# Tuning an antibody Fv against a DUF2188 domain-containing protein

Target, a DUF2188 domain-containing protein: MGGKKNQIHVVKNPNGGWSNKKPHAERSLSIHETQQSAINHAIRQAKTQGNTEVIIHSKNGKIRSSSTYTRKNDPRSIRG

Starting Fv: VH: EVQLQESGPSLVKPSQTLSLTCSVTGDSVTSDHWSWIRKFPGNKLEYMGYIDMQGETDYHPSLKSRISITRDTSKNQYYLQLNSVTTEDTATYYCARGGLEYWGQGTSVTVSS VL: DIVLTQSPATLSVTPGDSVSLSCRASQSINRLLHWYQQKSHESPRLLIKYASKLLSGIPSRFSGSGSGTDFTLSINSVETEDFGMYFCQQALEFISTFGGGTKLEIK

The site centered on the target's Val11–Lys21 hairpin, flanked by Glu26–Glu33 and the loop around Asn60. Antibody residues are marked HC or LC and numbered sequentially along each chain; unmarked residues are the target's.

All structures and binding changes came from computation, not lab measurement. Each round was compared with the best design so far, the reference.

## 1. HC Gln54→Ile + LC Leu32→Gly

HC Gln54, in CDR-H2, hydrogen-bonded to the Asn60 backbone and lay against Gly61 and Lys62; LC Leu32, in CDR-L1, touched Ile31. The pair seemed to help predicted binding and became the reference.

Both new residues only grazed the target, while HC Asp32 switched its salt bridge from Lys12 to Lys59. The loops may have settled better, but neither mutation was tested alone.

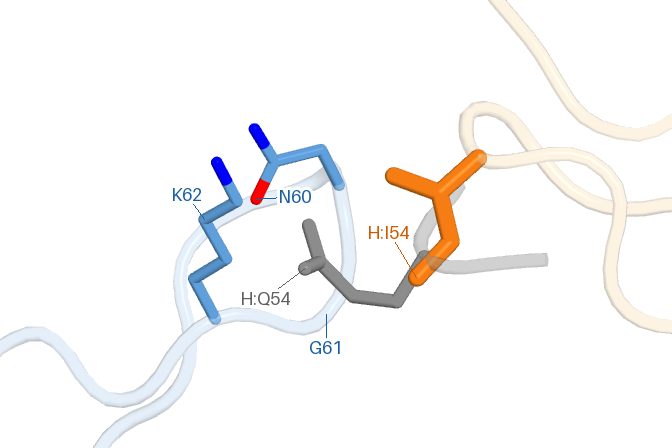
HC Gln54→Ile beside Asn60, Gly61 and Lys62, with the old side chain gray, the new orange and target residues blue. In every panel, a dashed line is a polar contact in that particular model; only those that persist from model to model count as bonds in the text.

## 2. HC Glu56→Gly

HC Glu56, in CDR-H2, had no lasting target contact. In this variant, predicted recognition was about equal to that of the reference, which stayed. Glycine made no contact either, suggesting this side chain mattered little.

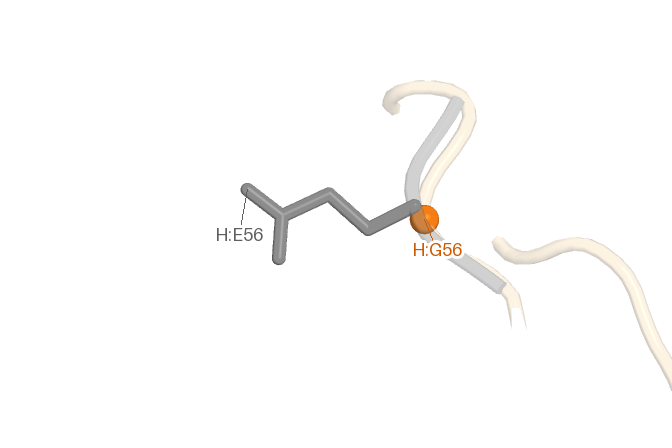
HC Glu56→Gly, with no target residue near enough to draw.

## 3. LC Glu93→Phe

LC Glu93, in CDR-L3, rested against Arg27, close to the likewise negative Glu26. The variant outperformed the reference in modelled binding and replaced it.

Phenylalanine lay against both residues, its backbone hydrogen-bonded to Asn15, and HC Asp32 returned to Lys12. Trading charge repulsion for a ring against these long side chains probably explained the gain.

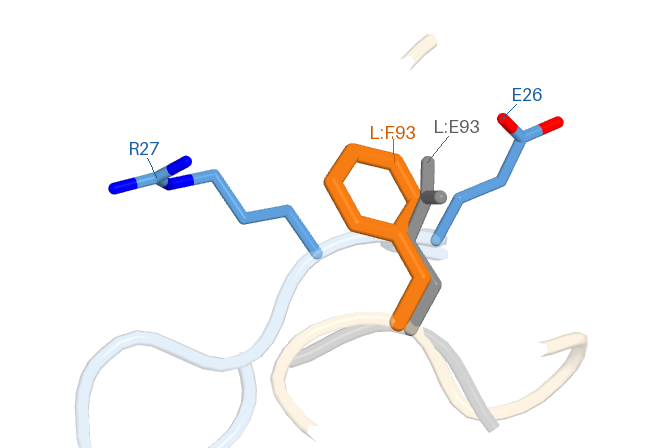
LC Glu93→Phe beside Glu26 and Arg27.

## 4. HC His33→Tyr

HC His33, in CDR-H1, sat against Lys12 and Pro14. With tyrosine introduced, predicted binding held steady, and the reference stayed.

Tyrosine added contact with Asn13 and a hydrogen bond to the Lys12 backbone. LC Phe93 lost its Asn15 bond while LC Ser96 gained one, so the changes may have balanced.

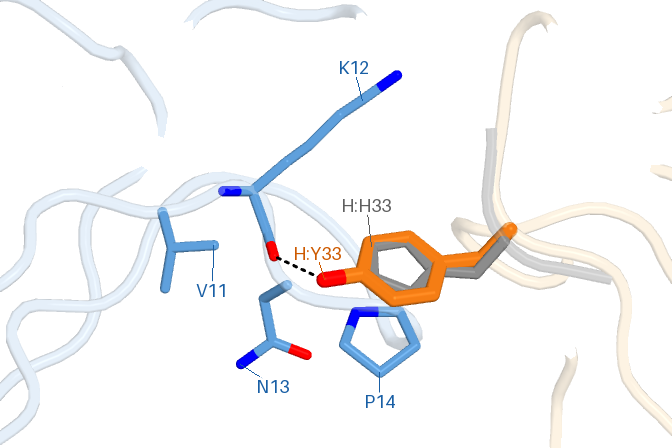
HC His33→Tyr beside Val11 through Pro14.

## 5. LC Gly32→Met

LC Gly32 only brushed Ile31. Taken on its own, methionine appeared to disfavor modelled binding and was dropped.

It made fuller contact with Ile31, but LC Tyr50 lost that residue, and the backbone bonds from LC Ser28 to Arg27 and LC Phe93 to Asn15 disappeared. Bulk here probably displaced useful neighbors.

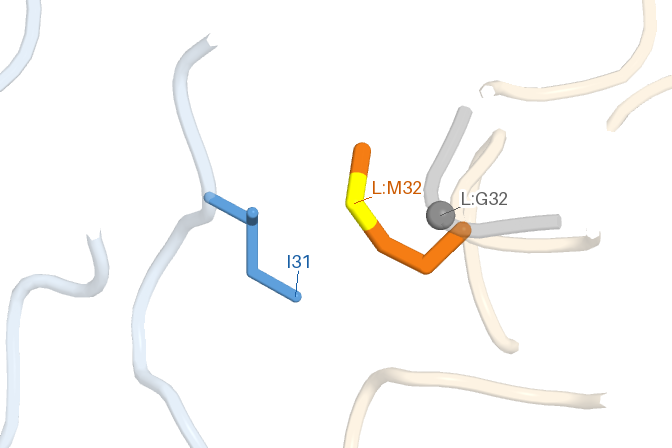
LC Gly32→Met beside Ile31.

## 6. HC His33→Tyr + LC Ser96→Gly

HC His33 touched Lys12 and Pro14, while LC Ser96, in CDR-L3, scarcely reached Asn15. The pair seemed binding-neutral in the prediction and was not kept.

Tyrosine repeated its round 4 contacts, and glycine remained marginal to Asn15. The serine hydroxyl therefore looked dispensable in this background.

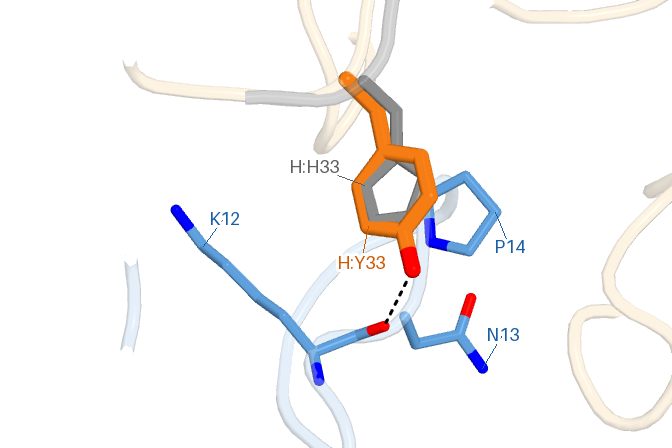
HC His33→Tyr beside Lys12, Asn13 and Pro14.

## 7. LC Gln89→Asn + LC Phe94→Gly

In CDR-L3, LC Gln89 hydrogen-bonded to Asn15. So did the backbone of LC Phe94, whose ring covered Val11, Asn13, Pro14, Ser19 and Lys21. In this variant, predicted recognition was far poorer than in the reference, which stayed.

The Fv could not be placed reliably. Shortening the amide and removing the ring together probably stripped out a central anchor.

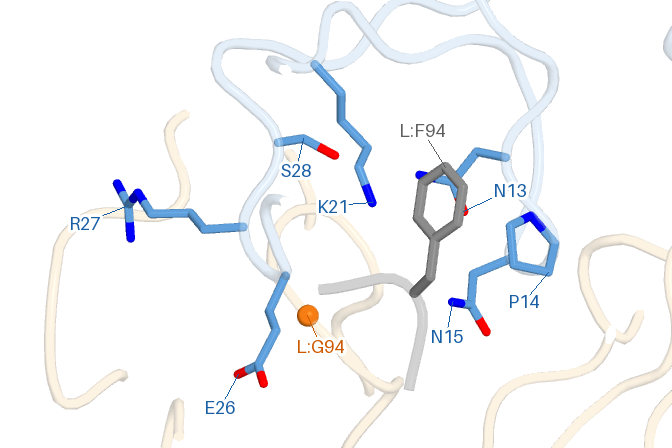
LC Phe94→Gly laid onto the reference pose, near Asn13, Pro14, Asn15 and Lys21.

## 8. HC Gly99→His

HC Gly99, in CDR-H3, shared a backbone-to-backbone hydrogen bond with Pro14. The variant's modelled binding fell far short of the reference, and it was discarded.

Histidine touched Gly16, but the Pro14 bond was lost, as was LC Phe93's bond to Asn15. A side chain likely blocked the close approach that glycine allowed.

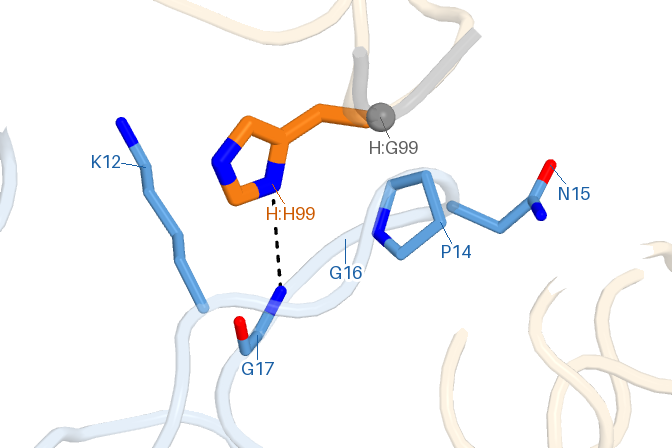
HC Gly99→His beside Pro14, Asn15 and Gly16.

## 9. LC Gln89→Asn + LC Phe94→Val

LC Gln89 held Asn15, and LC Phe94 covered the hairpin's face. When this pair entered the reference, predicted binding declined sharply, so it was rejected.

Asparagine no longer reached Asn15, and valine engaged Glu26 instead of the hairpin. A small hydrophobic residue apparently could not rescue the combination, though each mutation's share remained unresolved.

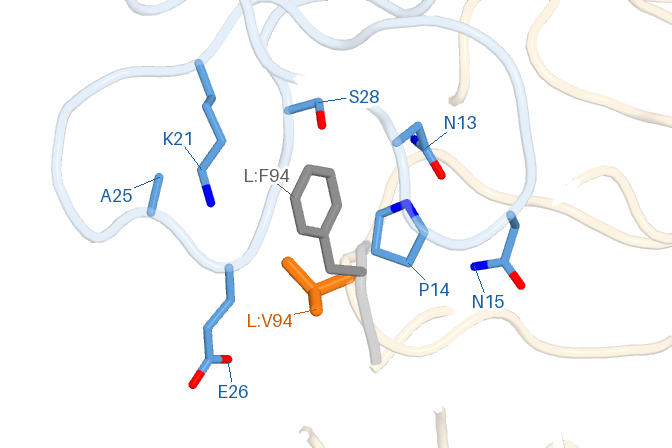
LC Phe94→Val near Asn13, Pro14, Lys21 and Glu26.

## 10. HC His33→Phe

HC His33 leaned on Lys12 and Pro14. On its own, phenylalanine appeared neutral for predicted binding, so histidine stayed.

The new ring kept those contacts and added Asn13. Because it fared like tyrosine without a hydroxyl, ring packing probably mattered more here than hydrogen bonding.

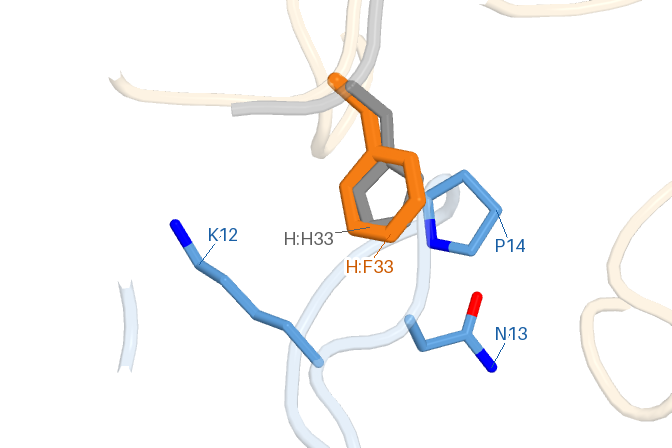
HC His33→Phe beside Lys12, Asn13 and Pro14.

## 11. HC His33→Arg

HC His33 lay beside Pro14 and the positive Lys12. Arginine seemed to hurt predicted binding severely and was dropped.

The Fv adopted a different pose, with arginine bonding to the Ser28 and Leu29 backbones near the like-charged Arg27. A long cation may have been incompatible with the original spot beside Lys12.

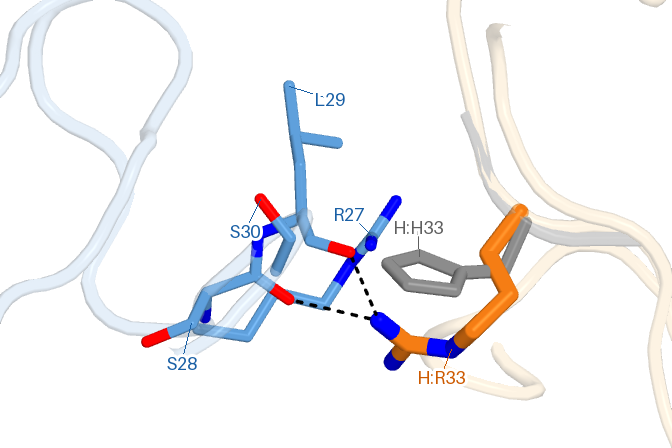
HC His33→Arg near Arg27 through Ser30, with the old binder laid onto the new pose.

## 12. HC His33→Glu + LC Asn30→Phe

HC His33 contacted Lys12 and Pro14; LC Asn30, in CDR-L1, just skimmed Leu29. Modelled recognition was much poorer than in the reference, which was retained.

No dependable arrangement emerged, leaving no contacts to explain the loss. Either mutation, or both, could have caused it.

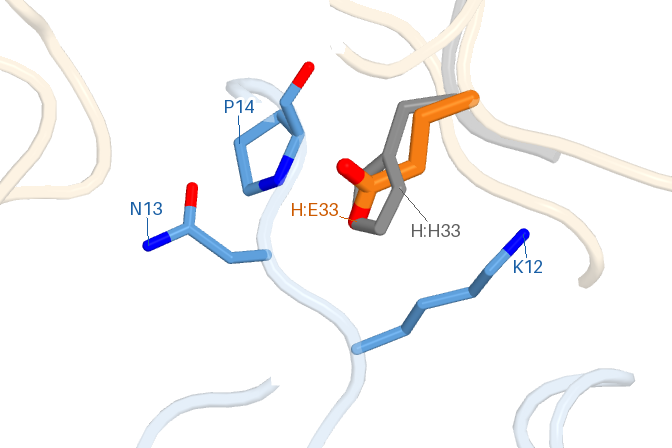
HC His33→Glu laid onto the reference pose, near Lys12, Asn13 and Pro14.

## 13. LC Ala91→Asn

LC Ala91, in CDR-L3, bonded to Asn13 through its backbone. The variant greatly underperformed the reference in predicted binding and was set aside.

Asparagine added hydrogen bonds to Asn13 and the Gly16 backbone, yet the HC lost its Lys12 salt bridge and Gly61 contacts. The larger side chain may have shifted the hairpin at the wider interface's expense.

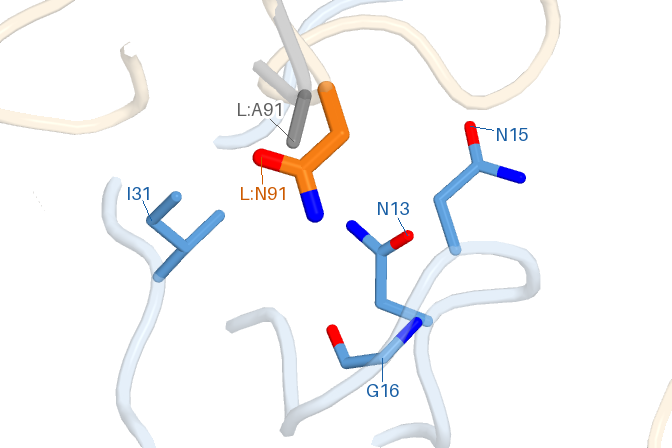
LC Ala91→Asn beside Asn13, Asn15, Gly16 and Ile31.

## 14. HC Gly99→Gln

HC Gly99 held the Pro14 backbone. When glutamine was introduced, computed binding declined steeply, and glycine stayed.

Like histidine, glutamine touched Gly16 and forfeited the Pro14 bond. That a flexible side chain did the same suggested a need for glycine's size or backbone freedom.

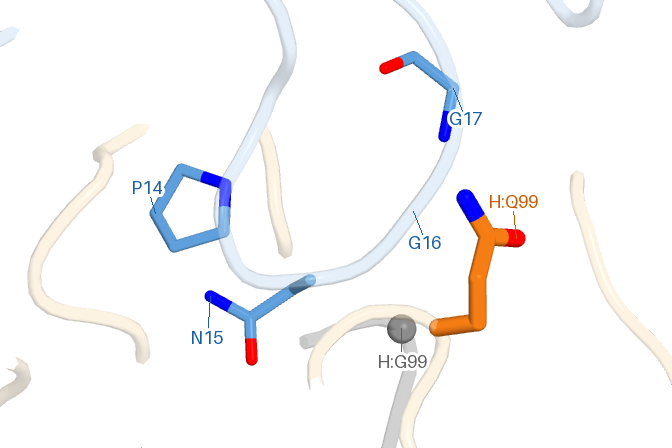
HC Gly99→Gln beside Pro14 through Gly17.

## 15. LC Tyr50→Ser

LC Tyr50, in CDR-L2, lay across Ile31 and Glu33 and hydrogen-bonded to the Gly16 backbone. Taken alone, serine appeared to strongly disfavor predicted binding and was rejected.

It made no stable contact. Although it kept a hydroxyl, it presumably lacked the reach and surface to bridge these parts of the site.

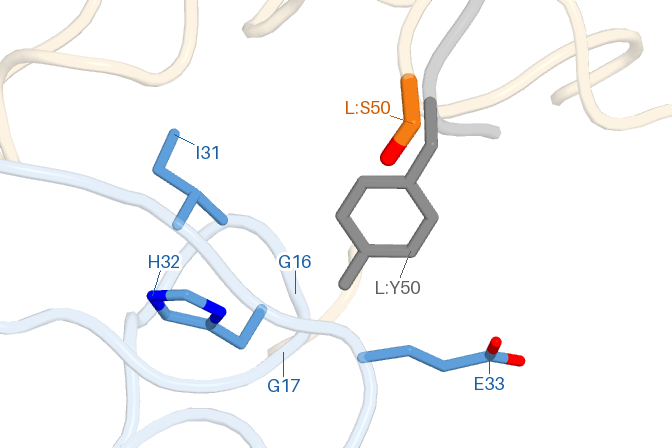
LC Tyr50→Ser near Gly16, Ile31 and Glu33.

## 16. LC Phe94→Tyr

LC Phe94 spanned the hairpin from Pro14 to Val11 and Lys21. Tyrosine seemed to hurt modelled binding, so phenylalanine stayed.

It kept most of the packing and gained a hydrogen bond to the Lys12 backbone, but lost Val11. Accommodating a polar hydroxyl there probably cost more than the bond repaid.

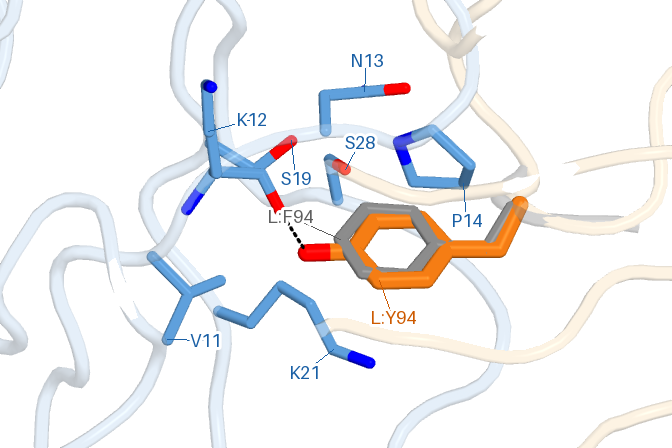
LC Phe94→Tyr beside Val11, Lys12, Ser19 and Lys21.

## 17. HC His33→Asp + LC Arg31→Leu

HC His33 rested on Lys12 and Pro14, whereas LC Arg31, in CDR-L1, had no consistent partner. Predicted recognition was far poorer than in the reference, and the pair was dropped.

Aspartate formed a salt bridge with Lys12 and leucine stayed unengaged, but HC Gly99's Pro14 bond and the CDR-H2 contacts with Gly61 vanished. Losing the ring was a plausible cause, though the LC mutation could have contributed.

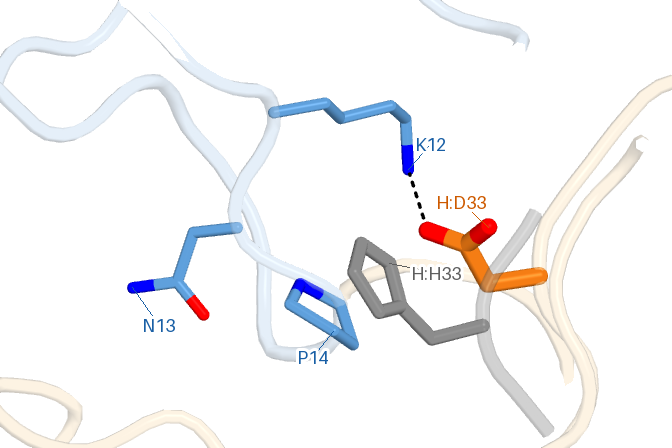
HC His33→Asp beside Lys12, Asn13 and Pro14.

## What this target wants from a binder

The best design came from round 3, carrying HC Gln54→Ile + LC Leu32→Gly + LC Glu93→Phe. Its predicted binding was far better than the start's, with a confidently modelled interface.

Final Fv: VH: EVQLQESGPSLVKPSQTLSLTCSVTGDSVTSDHWSWIRKFPGNKLEYMGYIDMIGETDYHPSLKSRISITRDTSKNQYYLQLNSVTTEDTATYYCARGGLEYWGQGTSVTVSS VL: DIVLTQSPATLSVTPGDSVSLSCRASQSINRGLHWYQQKSHESPRLLIKYASKLLSGIPSRFSGSGSGTDFTLSINSVETEDFGMYFCQQALFFISTFGGGTKLEIK

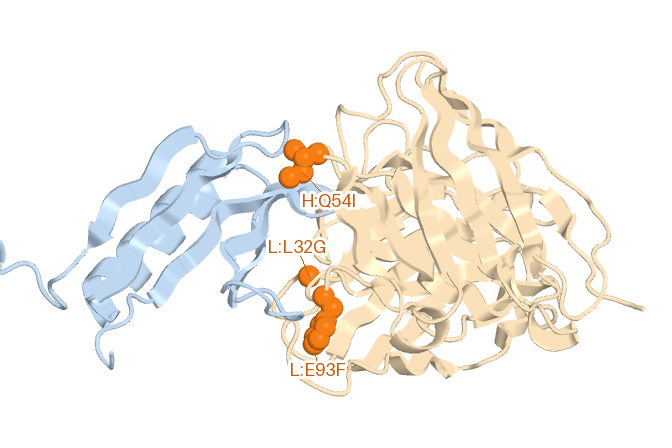
The final complex, with the target pale blue, the binder pale orange and the mutated side chains as orange spheres.

The predictions favored a close fit around the hairpin tip: glycine at HC 99 against Pro14, a small alanine at LC 91, and LC Gln89 reaching Asn15. Aromatics surrounded that core, with LC Phe94 on the hairpin's face, LC Tyr50 across Ile31 and Glu33, and histidine, phenylalanine or tyrosine at HC 33. They also preferred phenylalanine to an acid at LC 93, beside Glu26, and glycine to methionine at LC 32.

They disfavored added bulk at HC 99 or LC 91, a hydroxyl on the LC 94 ring, and every variant that replaced one of those rings with a small or charged residue. Extra hydrogen bonds or salt bridges did not improve predicted binding when they came at the cost of that fit.